Shaping a minibinder against an Enterococcus ORF6C domain protein

The starting design is an 86-residue minibinder that lays its second helix along an ORF6C domain-containing protein from an unclassified Enterococcus, with further contacts from its first helix and the connecting loop. All structures and outcomes here are computed predictions, not measurements.

Target sequence: MVKAKDKTETALSAVKFTLKRQDEQSEAIQTLIDVIVDVKDDVLEMKQSITKDVQELRDSITLNEVECLELQGAAFAKAKQLANEYFNGDNVSSNLFLSKYGQFLRLVYKHLKTTFNIRKYVFVRRIDFIKALNYVSNIDLTDFTTTETRMTPKQLEIIDLEKDK

Starting binder sequence: MNPFEQYAERPVDDPRYRDLIKNSVRVQIKIIAAKDPEGLEMRLAAALEELEARERRARAEGDEEAAEAARILHEIVEEVAEELSQ

This is the structural model for those sequences.
């Protein structure tokens, strides 16, 4: 009876020790799971941050040389159209026409730069290229002020000089 | 404000110069019409009244050249306003 009681107590102590080790392993596994979840969340946040930064870098790229030439060509064509519309198809001297054309070209660039919040037309972002082309192509004479479209002192001087000849 | 004032002191004795002024007046009236269509008639009436007053002042001062310039500009503004109303 004493031998059997001693063996029973030893077996119970071994079971208690084993169960304690299993509980400690379970806690360690749970800690590892929690770390894995935290790492997963950190990786997800990092991926989102990198994706945002990449998008911001892509959005900051300005026009390439071909796109700049296309936008410049559109501005030249629009300025010519505005000058032709201003003179209502009348025959005017090349000096007067070129002066008015230059005035409208400066206005086209001014309005483009203001609308896109840039200092130079070459700083248009590539993501805005089609918008900028459409904007320039749709500029109408009535989009300017009366002050912006008035004859300049230079143009009045050209008229006076050519009138006397 | 009078958008036509830059022409009010210059003689308009050359038909080619008159056409250039008329083109400028047409563009200015179109701009006003696009930006303030409900105020256009009042703005044109005010501008025409100012040109009449300018003509009267110029004649009172003996400046017949300035008076004639203001009168012709008044005529051009009326012409263009009528053409654009059709």
């Amino acid at each position: 009876m004493v031998k059997a009681k001693d063996k029973t107590e030893t077996a119970l102590s071994a079971v208690k020790f084993t169960l304690k080790r299993q509980d400690e392993q379970s806690e360690a596994i749970q800690t590892l799971i929690d770390v894995i979840v935290d790492v997963k969340d950190d990786v997800l946040e990092m991926k989102q941050s990198i994706t945002k930064d990449v998008q911001e870098l892509r959005d900051s790229i300005t026009l390439n040389e071909v796109e700049c030439l296309e936008l410049q060509g559109a501005a030249f064509a629009k300025a010519k159209q505005l000058a032709n519309e201003y003179f209502n198809g009348d025959n005017v001297s090349s000096n007067l026409f070129l002066s008015k054309y230059g005035q409208f070209l400066r206005l086209v660039y001014k309005h483009l730069k203001t609308t896109f919040n840039i200092r130079k037309y070459v700083f248009v972002r590539r993501i805005d290229f089609i918008k900028a082309l459409n904007y320039v192509s749709n500029i109408d004479l009535t989009d300017f002020t009366t002050t912006e479209t008035r004859m300049t002192p230079k143009q009045l001087e050209i008229i006076d000089l050519e009138k006397d000849k | 404000m009078n958008p036509f004032e830059q022409y009010a002191e210059r003689p308009v004795d050359d038909p080619r110069y008159r056409d250039l002024i008329k083109n400028s007046v047409r563009v200015q009236i179109k701009i006003i019409a696009a930006k303030d269509p409900e105020g256009l008639e009042m703005r044109l009436a005010a501008a025409l009244e100012e040109l009449e007053a300018r003509e009267r002042r110029a004649r009172a001062e003996g400046d017949e050249e300035a008076a004639e310039a203001a009168r012709i500009l008044h005529e051009i503004v009326e012409e263009v306003a009528e053409e654009l109303s059709q």

On the binder's second helix, Leu20 rests against target Phe87, Leu96 and Ile159, Val27 meets target Tyr86 and Leu141, and Ile31 lies along a threonine-rich stretch. Gln6, on the binder's first helix, hydrogen-bonds to the backbone of target Met151. Each design alters the running best, initially this binder, and its changes carry forward only if it ranks higher.

1. Problem: On the second helix, binder Ile32 grazes target Thr146, and binder Lys35 skims target residues 142 to 145. Do I32Y and K35S cost us anything in predicted binding? Solution: Yes, some is lost. Binder Tyr32 leans on target Thr146, while binder Ser35 makes no lasting contact. The added packing may not repay the lost lysine, but neither change is tested alone.

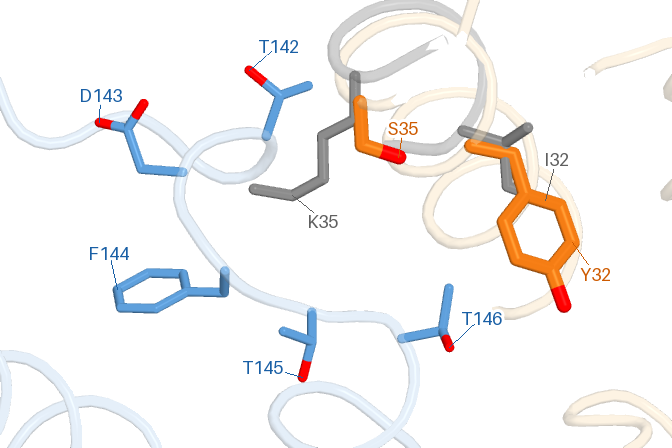
I32Y and K35S near target residues 142 to 146, with old side chains gray, new ones orange and target residues blue. Each close-up shows one of several predicted models, with close polar atoms joined by dashes; the text follows the consensus of the predictions, so the two can differ.

2. Problem: Binder Asn23 hydrogen-bonds to target Asp90 and the Phe87 backbone, and binder Ile31 contacts target Phe144, Thr145, Thr146 and Thr149. What is the expected affinity change for N23E with I31L? Solution: A large decrease. The binder can no longer be placed reliably. Glutamate may repel target Asp90, and leucine's different branching may fit the threonines poorly.

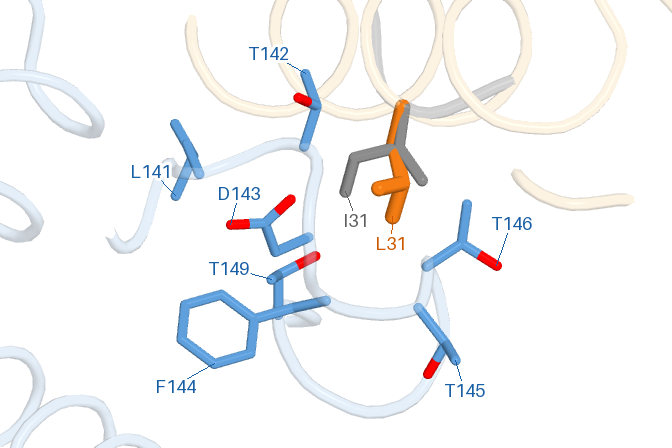
I31L, overlaid on the earlier pose, near target Phe144, Thr145, Thr146 and Thr149.

3. Problem: Binder Arg16 brushes target Glu162 and Lys163, while binder Leu20 covers target Phe87, Leu96 and Ile159. Could R16K and L20R cost the binder some of its predicted grip? Solution: No, the grip tightens, and this becomes the running best. Binder Lys16 has no stable partner, but Arg20 lies across target Val92, Leu96 and Ile159 and hydrogen-bonds to the Asn91 backbone. Arginine's long stem and polar tip plausibly suit a hydrophobic patch with a polar rim, though R16K may contribute.

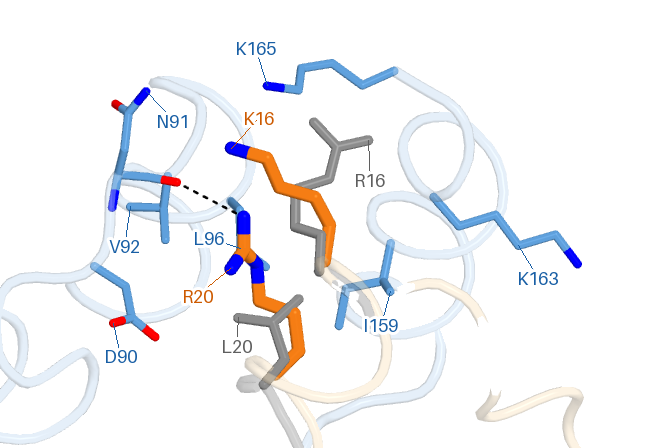
L20R and R16K near target Asn91, Val92, Leu96, Ile159 and Lys163.

4. Problem: Binder Tyr7 and Tyr17 touch target Met151 and Ile159 respectively, binder Lys30 grazes target Thr142, and binder Ile31 covers the threonine-rich stretch. Do Y7R, Y17W, K30H and I31L cost us any predicted binding? Solution: Yes, a great deal. No dependable complex emerges. Reshaping three packing residues at once may spoil the fit, but no single change can be blamed here.

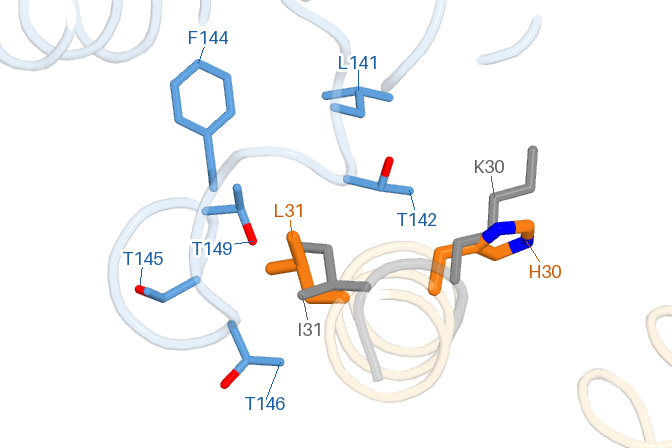
I31L and K30H, overlaid on the earlier pose, near target Thr142, Phe144 and Thr146.

5. Problem: Binder Tyr7 rests on target Met151, and binder Ser24 now only brushes target Tyr86 and Met151. What is the expected affinity change for Y7F with S24D? Solution: None to speak of, so neither is kept. Binder Phe7 meets target Thr146, and binder Asp24 hydrogen-bonds to target Tyr86 and the Met151 backbone. Binder Gln6 switches its hydrogen bonding to target Arg150, while binder Asn23 and Arg26 lose hydrogen bonds, so gains and losses may cancel.

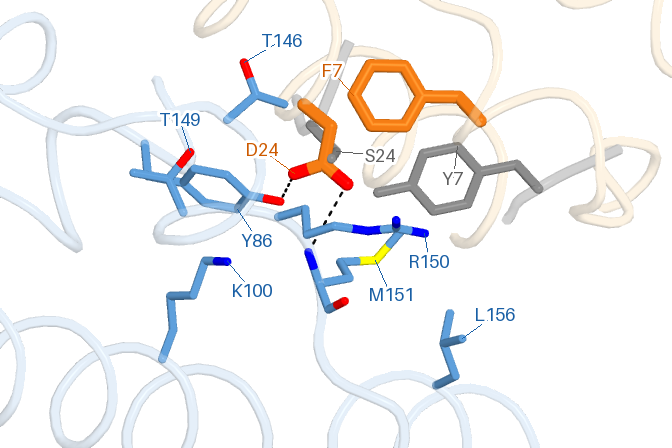
S24D and Y7F near target Tyr86, Thr146, Arg150 and Met151.

6. Problem: Asp14, in the binder's loop, touches target Lys163, and binder Arg20 reaches over the hydrophobic patch to target Asn91. Could D14Y and R20K weaken the modelled grip? Solution: Yes, it loosens sharply. Both new residues keep the old packing partners, but binder Lys20 lacks the bond to target Asn91. Positive charge alone may not replace arginine's broad hydrogen-bonding tip, although D14Y could share the blame.

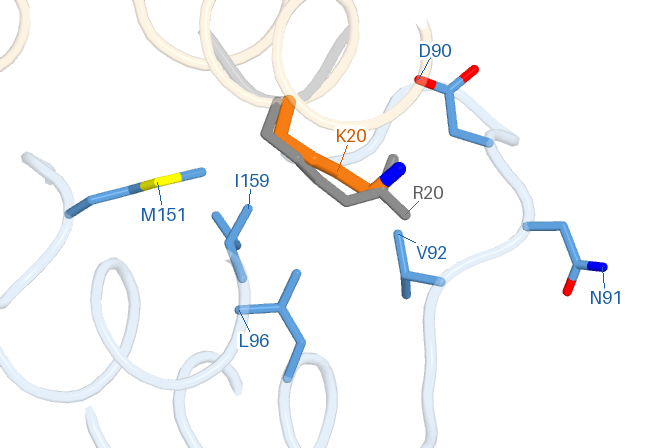
R20K near target Asn91, Val92, Leu96 and Ile159.

7. Problem: Binder Gln6 hydrogen-bonds to the backbone of target Met151. Does Q6R cost us anything in predicted binding? Solution: No cost; binding holds, and the running best stays. Binder Arg6 keeps that bond and lies against target Arg150 and Leu156. Bringing two positive charges together probably offsets the extra packing.

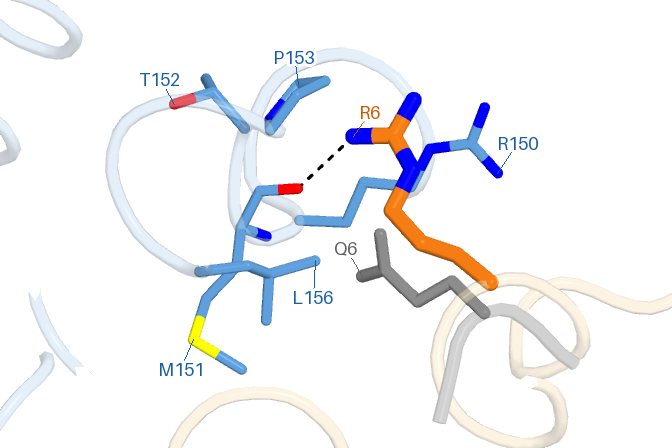
Q6R near target Arg150, Met151 and Leu156.

8. Problem: Binder Pro11 and Lys30 lightly touch target Lys163 and Thr142 respectively, binder Arg20 spans the hydrophobic patch, and binder Gln28 meets target Thr146. What is the expected affinity change for P11A, R20P, Q28H and K30E? Solution: A steep decrease. The binder's position becomes uncertain. Proline is a reasonable suspect among the four, since it removes arginine's reach and tends to break helices.

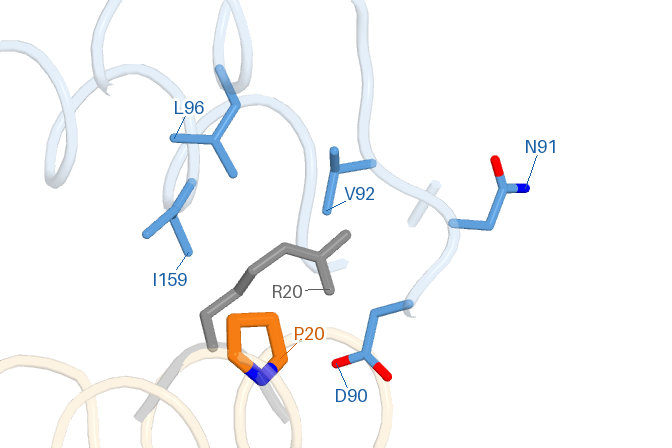
R20P, overlaid on the earlier pose, near target Asn91, Leu96 and Ile159.

9. Problem: Binder Ile31 nestles against target Phe144, Thr145, Thr146 and Thr149. Could I31T cost the binder some of its predicted grip? Solution: Yes, the grip loosens greatly. This change alone leaves no trustworthy pose. Threonine branches like isoleucine but is smaller and more polar, suggesting that hydrophobic bulk matters here.

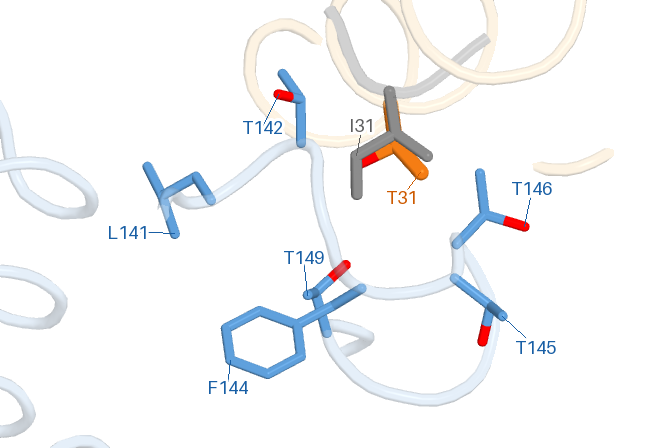
I31T, overlaid on the earlier pose, near target Phe144, Thr145, Thr146 and Thr149.

10. Problem: Binder Asp19 sits near the like-charged target Asp90, binder Arg20 bonds to target Asn91, and binder Pro11 and Lys30 make only glancing contacts. Do P11A, D19Y, R20Y and K30N cost us any predicted binding? Solution: Yes, binding falls. Binder Tyr19 hydrogen-bonds to target Asp90 and the Phe87 backbone, but binder Tyr20 misses the Asn91 bond, and binder Asn23 stops packing against target Tyr86 and Phe87. These losses may outweigh the relief of charge repulsion.

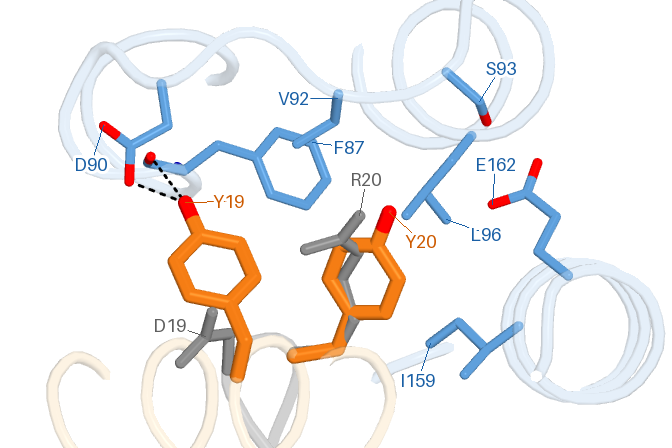
R20Y and D19Y near target Phe87, Asp90, Val92 and Leu96.

11. Problem: Binder Ile31 lies on the threonine-rich stretch, and binder Ala34, a helical turn along, meets target Thr142. What is the expected affinity change for I31M with A34V? Solution: A large decrease. No reliable arrangement is found. The longer methionine, the bulkier valine or both may crowd a closely fitted surface.

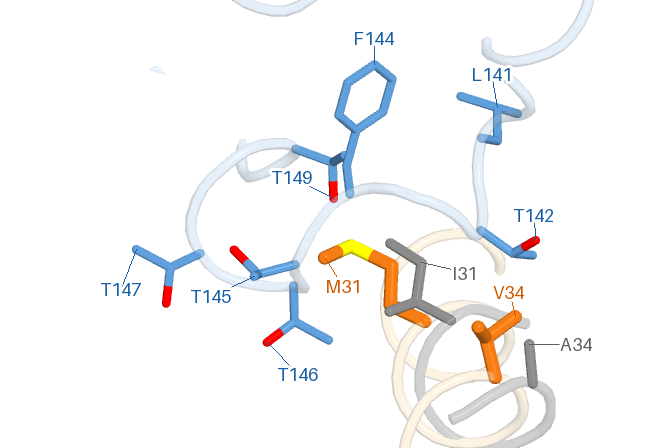
I31M and A34V, overlaid on the earlier pose, near target Thr142, Phe144 and Thr146.

12. Problem: Binder Lys30 only just reaches target Thr142. Could K30H cost the binder some of its modelled grip? Solution: Yes, much of it. The binder has no well-defined placement, which so slight a contact does not explain. This change could by itself account for the result of design 4.

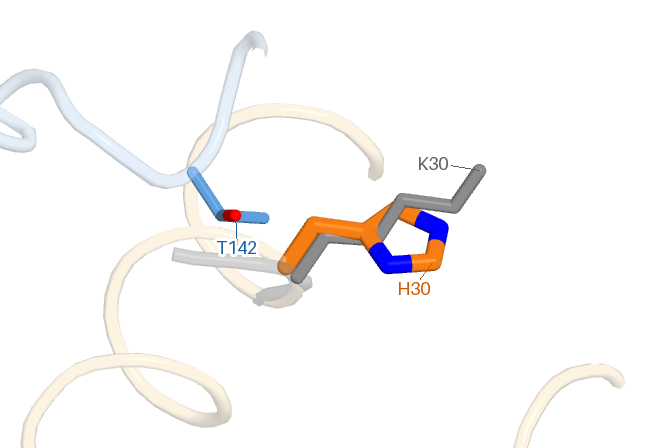
K30H, overlaid on the earlier pose, near target Thr142.

13. Problem: Binder Ser24 sits mid-interface, in faint contact with target Tyr86 and Met151. Does S24W cost us anything in predicted binding? Solution: Yes, the loss is severe. The complex cannot be modelled with confidence. Light contact need not mean spare room, and tryptophan is probably too large for this space.

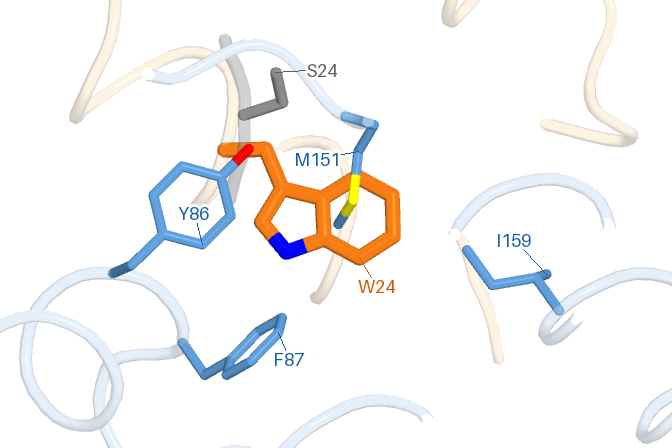
S24W near target Tyr86, Phe87, Met151 and Ile159.

14. Problem: Binder Arg20 covers target Val92, Leu96 and Ile159 and bonds to the Asn91 backbone. What is the expected affinity change for R20Y alone? Solution: A decrease. Binder Tyr20 keeps the packing but loses the bond, and hydrogen bonds regained by binder Asn23 and Ser24 do not make up for it. Arginine's polar tip seems to add something that packing cannot supply.

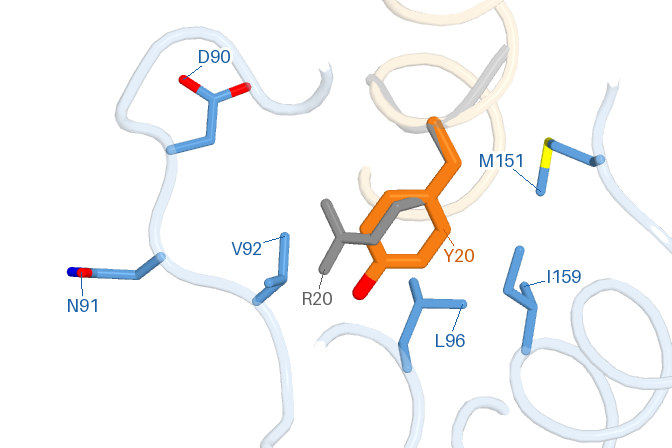
R20Y near target Asn91, Val92, Leu96 and Ile159.

15. Problem: Binder Arg10 touches target Leu156 and forms a salt bridge with Asp160. Binder Tyr7 and Asp14 meet target Met151 and Lys163 respectively, and binder Ser24 grazes target Tyr86 and Met151. Could Y7F, R10I, D14N and S24D weaken the predicted grip? Solution: No, it tightens, and all four enter the running best. Binder Ile10 settles on target Met151 and Leu156, binder Asp24 bonds to target Tyr86 and the Met151 backbone, and binder Lys16 gains a salt bridge with target Asp164. Since Y7F with S24D is neutral in design 5, the loop changes probably matter, alone or together with that pair.

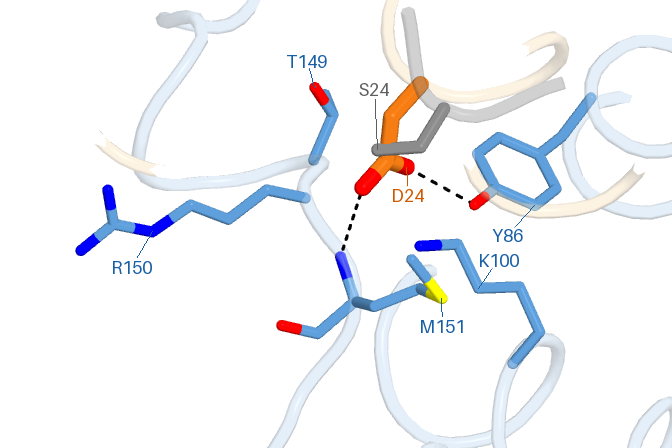
S24D near target Tyr86, Lys100, Arg150 and Met151.

16. Problem: Binder Asp24 bonds to target Tyr86 and Met151, and binder Arg26 and Ala34 touch target Asn88 and Thr142 respectively. Binder Lys30 skims target Glu85 and Thr142. Do D24A, R26M, K30V and A34Y cost us any predicted binding? Solution: Yes, binding drops steeply. No convincing pose remains. Alanine cannot make aspartate's side-chain hydrogen bonds, and tyrosine may crowd target Thr142, but the four effects cannot be separated.

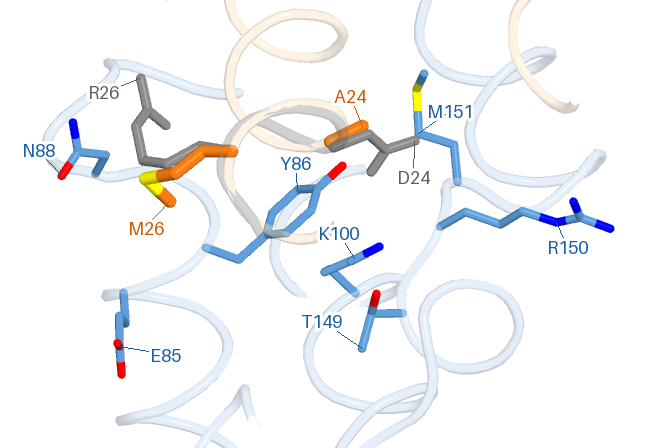
D24A and R26M, overlaid on the earlier pose, near target Tyr86, Asn88 and Met151.

17. Problem: Binder Ala8, on the first helix, makes no lasting contact with the target. What is the expected affinity change for A8L? Solution: An increase, making this the running best. Binder Leu8 also lacks a steady target partner, yet its neighbours Gln6 and Phe7 now touch target Thr146, and Gln6 hydrogen-bonds to target Arg150. Some contacts on the second helix lapse. The benefit appears indirect, perhaps through steadying or shifting the first helix.

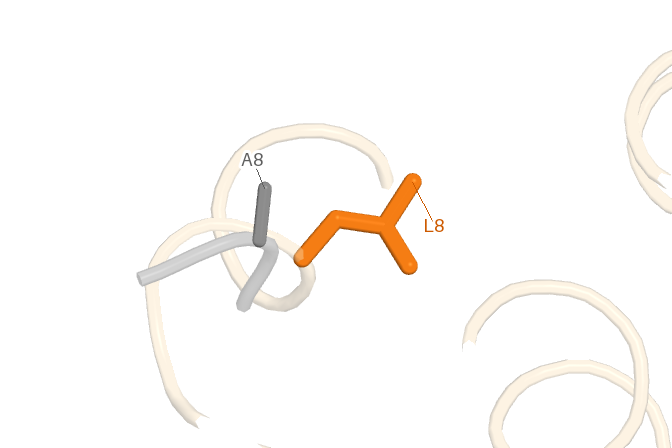
A8L, with no target residue close enough to be drawn.

18. Problem: Binder Arg20 now lies against target Phe87, Leu96, Met151 and Ile159 and forms a salt bridge with Asp90. Binder Ile31 meets target Thr142 and Thr145. Could R20H and I31S cost the binder some of its predicted grip? Solution: Yes, the grip loosens. Binder His20 retains only target Met151 and Ile159, and binder Ser31 only target Thr142. Shorter side chains probably give up useful packing along with the salt bridge, though each change's share is unknown.

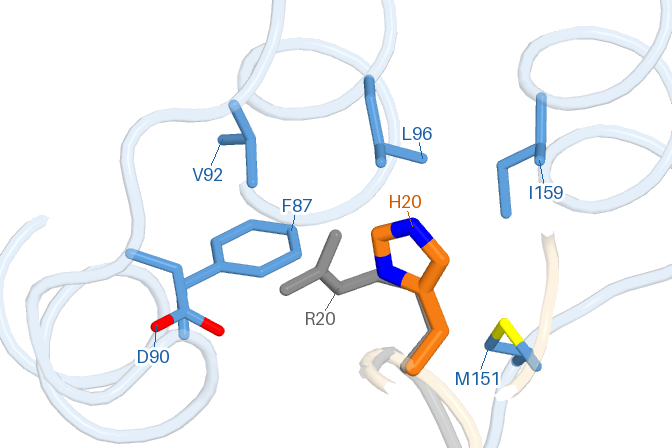
R20H near target Phe87, Asp90, Leu96, Met151 and Ile159.

The overall best is design 17, which carries Y7F, A8L, R10I, D14N, R16K, L20R and S24D. Its predicted binding is far better than the starting design's, and its interface is modelled with confidence.

Final binder sequence: MNPFEQFLEIPVDNPKYRDRIKNDVRVQIKIIAAKDPEGLEMRLAAALEELEARERRARAEGDEEAAEAARILHEIVEEVAEELSQ

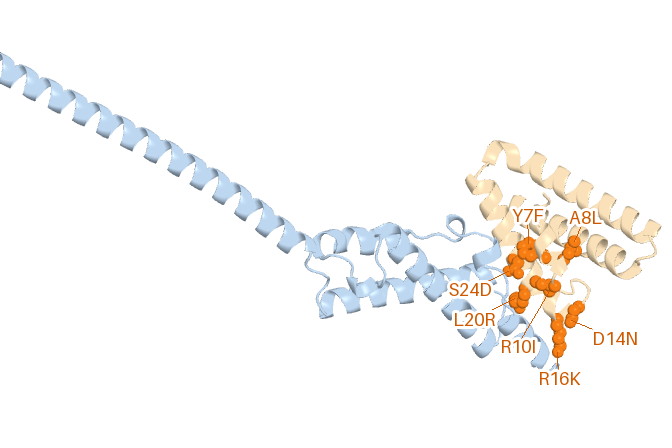
The whole final complex, with the target pale blue, the binder pale orange and side chains that differ from the start as orange spheres.

Against this target, the predictions favor a helix that combines hydrophobic packing with well-placed polar groups. Binder position 20 does best with arginine, whose stem covers target Leu96 and Ile159 while its tip reaches the loop holding Asp90 and Asn91. Position 24 suits a small polar residue, with aspartate bonding to target Tyr86 and the Met151 backbone. Binder Asn23 and Val27 also pack around target Tyr86, and isoleucine at 31 and alanine at 34 fit the threonine-rich stretch. Beyond that helix, the favored design has glutamine at 6 bonding to target Arg150, hydrophobic isoleucine at 10 against target Met151 and Leu156, and leucine at 8 apparently helping indirectly.

The predictions argue most directly against tyrosine at binder position 20, tryptophan at 24, histidine at 30 and threonine at 31. Proline, lysine or histidine at 20, glutamate at 23, other replacements at 31 and larger residues at 34 also look best avoided, although they appear only alongside other changes.